Substitutions in a helical minibinder against a Chitinibacter DUF2845 protein

The target is a DUF2845 domain-containing protein from Chitinibacter, possibly one domain of it. Its site consists mainly of strands bearing both hydrophobic and charged side chains. The binder has 75 residues in three helices. All structures and changes in binding are computational predictions, unconfirmed by measurement.

Target sequence: MLAHAETNMRCGNYIIGAGNTRDEIVSRCGEPADKRTSTLPSTYRNRHGEIVVDSSKPAQEISEWVYNFGSDKLMMQLRFVDGQLQDVKTLGYGY

Starting binder: QQQQEEEDEREFQRQMRKLMRMYERYRNYEEMRRMIESFLRLLRQNRAAMSRRQLAQLINQFLQQLREEERELQQ

Co-folded model of the target and the binder:
């Protein structure tokens, strides 16, 4: 089983991916059409191989931004974990 | 708001189906099975306190971990 290639978002001459801050993305791409924020508990795999909640850490902040580039282009979703861009994926066509 | 909740439910069900397929695939492989069963317990313990969107996000994170473990087994 091979790993899937990462998807990136293009804004003019800029390619947005891991390593870009939220401020850089807004500067280059403008405000997203939608922002949603939620939290998830932090977890870890213990020495017995089990997934457990890590109560010693604060909950993770999950932010999801959606960019709409018009009806002839696919929308893009950016997912941030604790402010760091973790993945970019395509959604359906925009509006 | 009801449209967003319906989308969140569909995404949760989609992620849950992926997880259950992985569980069935690795039911006889102790390390993977133990990890998946512990995660299912964590889901059950937290589902009343978490939205469907949060649950889907948590499952998505775990599936990424499972795919990495699967990759290591194939090396």
């Amino acid at each position: 089983m091979l790993a899937h290639a990462e998807t990136n978002m293009r804004c003019g001459n800029y390619i947005i991916g891991a390593g870009n801050t939220r401020d850089e993305i807004v500067s280059r791409c403008g405000e997203p059409a939608d922002k949603r924020t939620s939290t998830l508990p932090s977890t870890y795999r213990n020495r017995h191989g089990e997934i457990v909640v890590d109560s010693s850490k604060p909950a993770q902040e999950i932010s999801e931004w959606v960019y709409n580039f018009g009806s002839d282009k696919l929308m893009m979703q950016l997912r941030f974990v604790d402010g760091q861009l973790q993945d970019v994926k395509t959604l359906g066509y925009g509006y | 708001q009801q449209q967003q909740e319906e989308e969140d439910e569909r995404e949760f069900q989609r992620q849950m189906r992926k997880l259950m397929r992985m569980y069935e695939r690795y039911r006889n492989y102790e390390e993977m099975r133990r990890m998946i069963e512990s995660f299912l317990r964590l889901l059950r313990q937290n589902r009343a306190a978490m939205s469907r969107r949060q649950l889907a996000q948590l499952i998505n994170q775990f599936l990424q971990q499972l795919r990495e473990e699967e990759r290591e087994l194939q090396q």

Each round builds on, and is compared with, the running best. Substitutions are always in the binder.

1. L42M replaces a helix 2 leucine that rests against target I51, V52 and V53. Predicted affinity is lower. The binder cannot be placed reliably, but branched leucine may suit this hydrophobic patch better than flexible methionine.

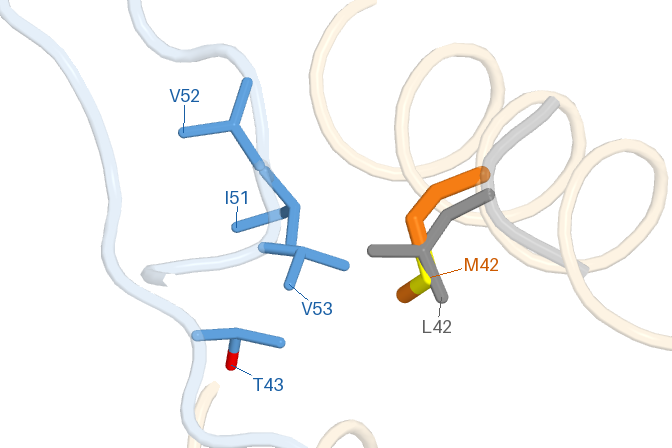
L42M near target I51, V52 and V53, with the old side chain gray, the new one orange and target residues blue. These views use one predicted model apiece and draw its polar contacts as dashes; the text follows the consensus of the predictions, so the two can differ.

2. D8W+Q61E alters a helix 1 salt bridge to target R36 and a helix 3 hydrogen bond to target Q60. The pair is predicted to impair binding severely. The complex is too uncertain to interpret, although tryptophan cannot replace aspartate's charge.

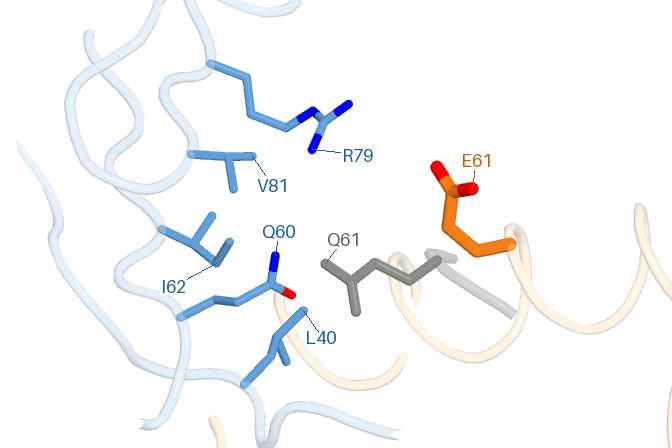
Q61E with target L40, Q60 and I62.

3. In M35E+Q57M, the helix 2 methionine lies against target R45 and I51, while the helix 3 glutamine touches target L40 and I62 and hydrogen-bonds to target S38 and E64. Predicted affinity falls. No dependable pose emerges; placing a charge beside isoleucine and giving up hydrogen bonds are both possible costs.

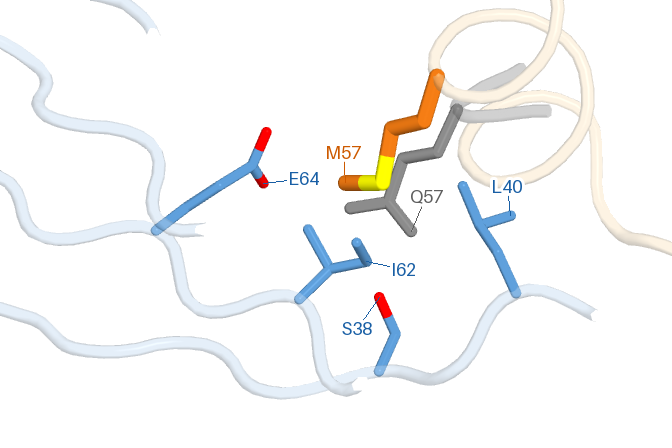
Q57M with target S38, L40, I62 and E64.

4. R71L changes a helix 3 residue with no persistent target contact. It is predicted to impair binding. The leucine makes none either, while binder L42 loses its hold on target I51, V52 and V53. Local contacts do not explain this distant effect.

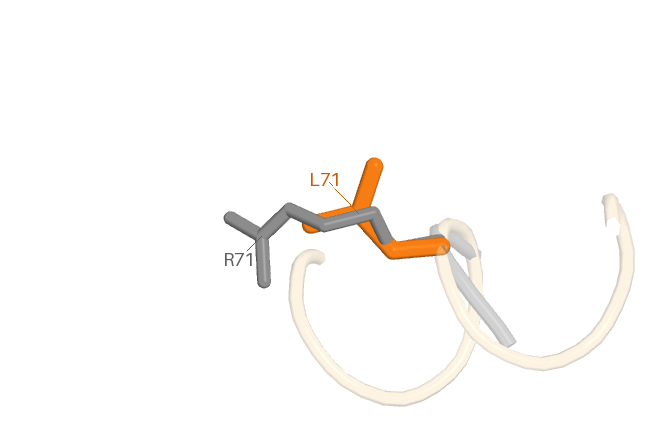
R71L, with the old binder laid onto the new pose and no target residue near enough to draw.

5. N46Y replaces a helix 2 asparagine that only grazes target V53. Predicted affinity is higher, and the variant becomes the running best. The tyrosine settles against that valine, probably covering hydrophobic surface that the short, polar asparagine leaves exposed.

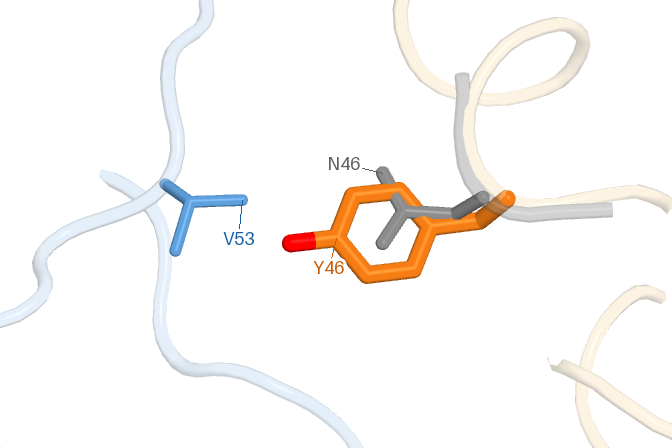
N46Y with target V53.

6. L42M returns, now alongside Y46, again replacing the leucine on target I51, V52 and V53. Predicted affinity is much lower. Methionine keeps all three neighbours and also reaches target T43, so the contacts alone do not explain the loss. Shape or flexibility may matter more than reach.

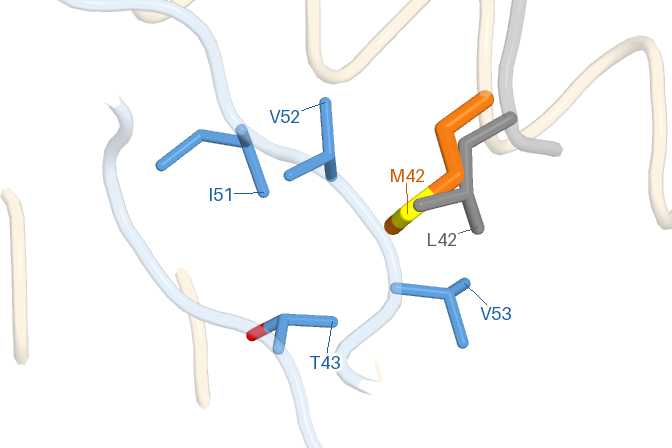
L42M with target T43, I51, V52 and V53.

7. R53W+Q65L changes two helix 3 residues. The arginine forms a salt bridge with target E64 and a hydrogen bond to the backbone of target R36, but lies against that residue's like charge; the glutamine skims target I51. The pair is predicted to improve binding and is carried forward. Tryptophan spreads over target R36, T37, S38, I62 and E64, hydrogen-bonding to the last, while L65 stays marginal. Broader packing and relief of repulsion are plausible reasons, though neither substitution is tested alone.

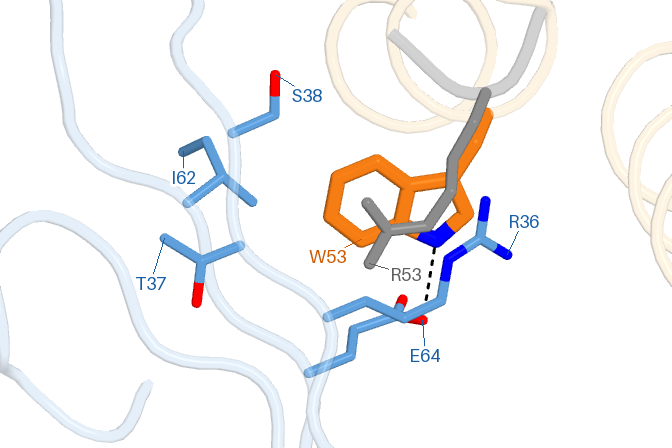
R53W with target R36, T37, S38, I62 and E64.

8. Q57K+E69Q replaces the glutamine touching target L40, I62 and E64, and a helix 3 glutamate paired with target R45. Predicted affinity is about the same, and the running best stands. Lysine keeps the packing and forms a salt bridge with target E64, whereas Q69 hardly reaches target R45. One ion pair may offset the other.

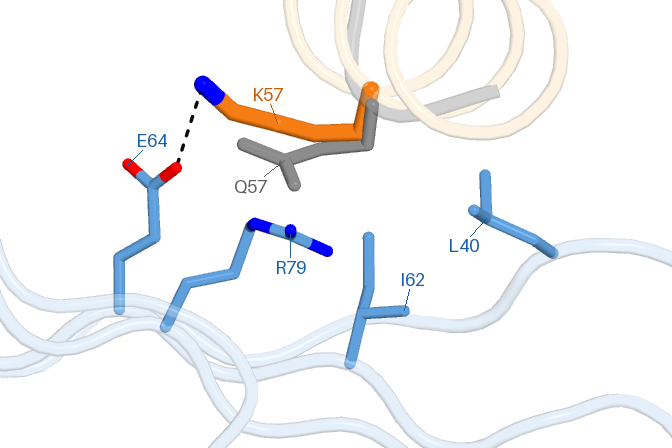
Q57K with target L40, I62, E64 and R79.

9. W53E+Q54N changes the broadly packed tryptophan and its neighbour, which hydrogen-bonds to target S38 and the backbone of target T39. Predicted affinity drops sharply. The pose is unreliable, but glutamate would bring a smaller surface and a like charge to target E64, and asparagine may be too short for those bonds.

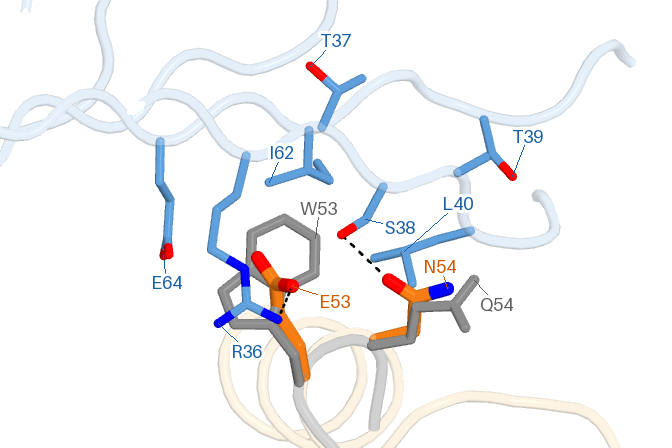
W53E+Q54N with target R36 through L40, I62 and E64.

10. E31Q+F39Y alters two helix 2 residues in faint contact with target R45 and I51, respectively. Together they are predicted to impair binding. Q31 remains peripheral and Y39 packs against target I51, but binder L42 loses target V52 and V53, and binder W53 loses target I62. The new packing may displace more useful contacts.

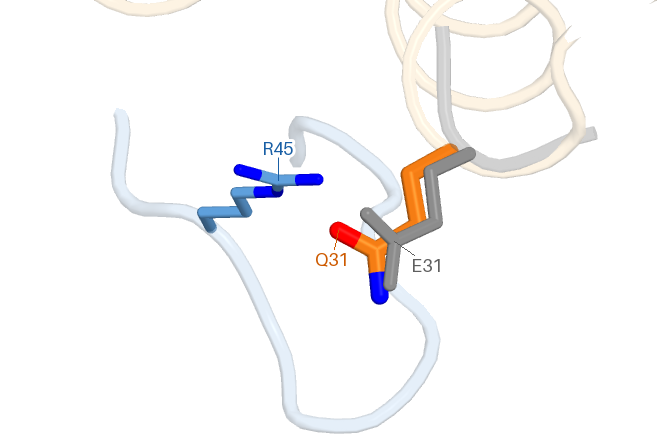
E31Q with target R45.

11. F39Y alone adds a hydroxyl to the ring at the edge of target I51. Predicted affinity is lower, so this substitution is unfavorable even without E31Q. Tyrosine again meets that isoleucine as binder L42 leaves target V52 and V53, suggesting that the hydroxyl disturbs how helix 2 sits.

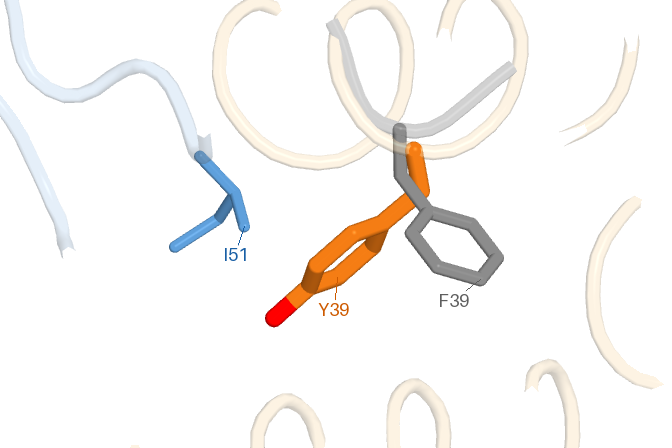
F39Y with target I51.

12. Q57F+L58W replaces adjacent helix 3 residues that both touch target L40; the glutamine also contacts target I62 and E64. Predicted affinity is higher, giving a new running best. F57 lies against target I62, R79 and V81, and W58 covers target L40 and P41. Target R79 also gains a salt bridge from binder E11 and a hydrogen bond from binder N60. The rings probably bury more nonpolar surface, but their separate shares are unknown.

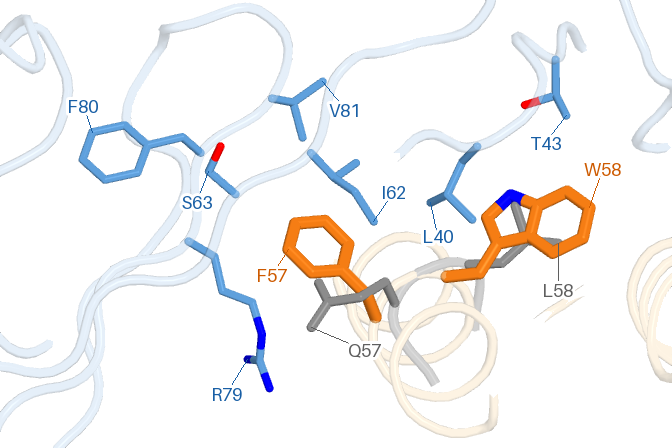
Q57F+L58W with target L40, I62, R79 and V81.

13. Q4A+L65K changes a helix 1 glutamine resting on target R36 and the leucine that brushes target I51. Predicted affinity is essentially unchanged, and the pair is not kept. Neither new residue holds a target contact, suggesting that both positions contribute little.

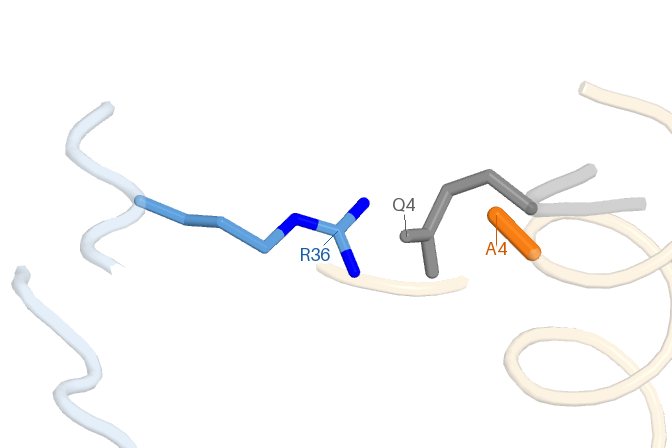
Q4A with target R36.

14. W53G removes the side chain spanning target R36, T37, S38, I62 and E64. It is predicted to impair binding greatly. Glycine makes no lasting contact, and the bonds from binder E11 and N60 to target R79 and from binder Q54 to target S38 disappear. The tryptophan appears to anchor the interface, although glycine may also destabilize the helix.

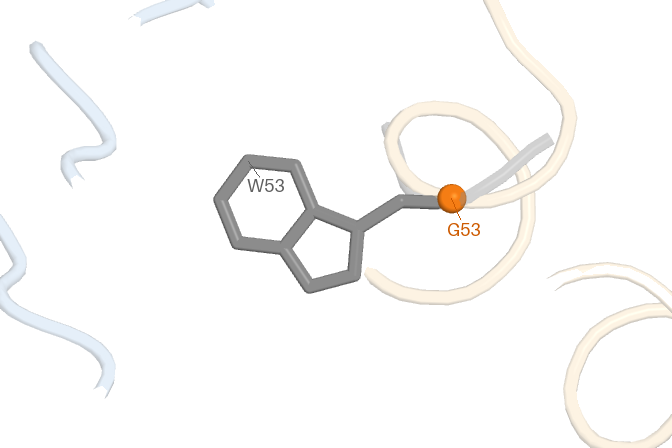
W53G, with the old binder laid onto the new pose and no target residue near enough to draw.

15. F62R+R67L replaces helix 3 residues lying against target I51 and H4, respectively. Predicted affinity shows no clear change, so the running best is retained. Arginine still packs on the isoleucine, presumably through its aliphatic stem, while leucine leaves the histidine. That contact seems dispensable.

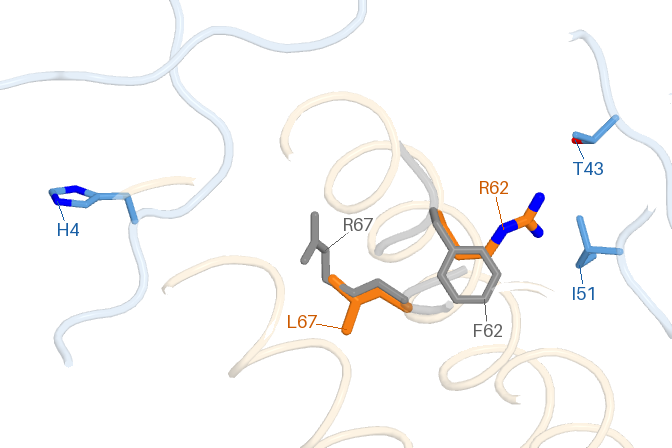
F62R+R67L with target H4, T43 and I51.

16. Q54F replaces the glutamine hydrogen-bonded to target S38 and the backbone of target T39. Predicted affinity is far lower. Phenylalanine packs along target S38, T39 and L40 but cannot make those bonds, and binder E11 loses its salt bridge to target R79. This stretch of strand probably needs a polar partner.

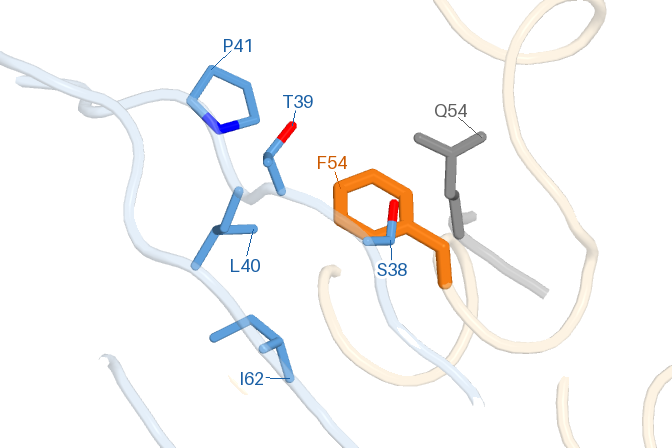
Q54F with target S38, T39 and L40.

17. F57Y+R67E changes the ring on target I62, R79 and V81 and the arginine on target H4. The combination is predicted to impair binding. Tyrosine hydrogen-bonds to the backbone of target S63 and F80 but loses target V81; E67 makes no stable contact, and the bridge from binder E11 to target R79 breaks. The hydroxyl may shift the ring unfavorably, though the charge reversal could also contribute.

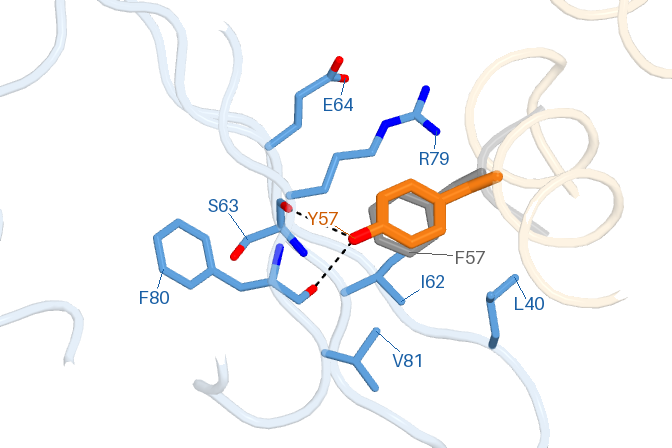
F57Y with target I62, S63, R79, F80 and V81.

18. D8R+F62Y replaces the aspartate paired with target R36 and the phenylalanine on target I51. Predicted affinity decreases. R8 bridges to target E64 but sits near the like charge of target R36, while Y62 keeps its packing and hydrogen-bonds to target T43. Repulsion is a plausible cause, though it is not isolated.

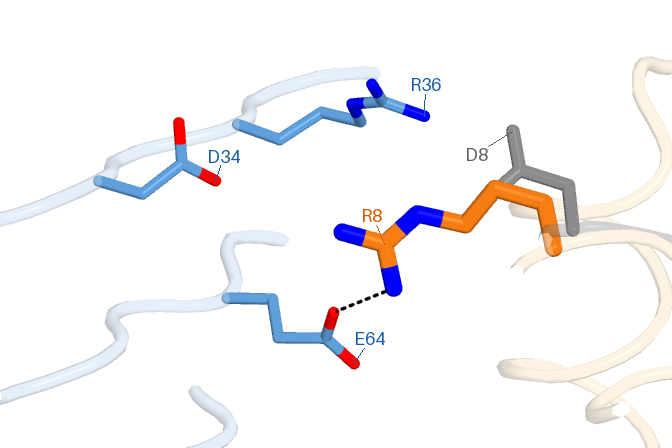
D8R with target D34, R36 and E64.

The best design overall comes from round 12 and carries N46Y+R53W+Q57F+L58W+Q65L. Its predicted affinity is much higher than that of the starting binder, and its interface is modelled with confidence.

Final binder: QQQQEEEDEREFQRQMRKLMRMYERYRNYEEMRRMIESFLRLLRQYRAAMSRWQLAFWINQFLQLLREEERELQQ

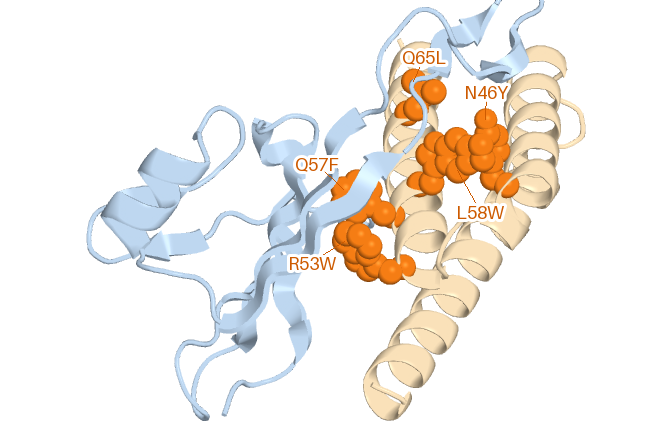
The final complex, with the target pale blue, the binder pale orange and side chains that differ from the start as orange spheres.

The predictions favor aromatic side chains laid across the target's strands. On the binder, these are tryptophan at 53 over target R36 to S38, I62 and E64, tyrosine at 46 on target V53 and, as a pair, phenylalanine at 57 and tryptophan at 58 covering target L40, P41, I62 and V81. They also favor keeping binder L42 against target I51, and binder Q54 for its hydrogen bonds to target S38 and T39. Acidic binder residues D8 and E11 complement target R36, R79 and K89, although their individual worth is untested. Binder positions 4, 62, 65 and 67 tolerate some changes in the pairs tried.

The predictions disfavor glycine at binder position 53, phenylalanine at 54, methionine at 42, tyrosine at 39 and leucine at 71. Less certainly, they argue against replacing binder D8 or adding a hydroxyl to binder F57. Extra contacts do not reliably raise predicted affinity, particularly when established packing or hydrogen bonds are lost in exchange.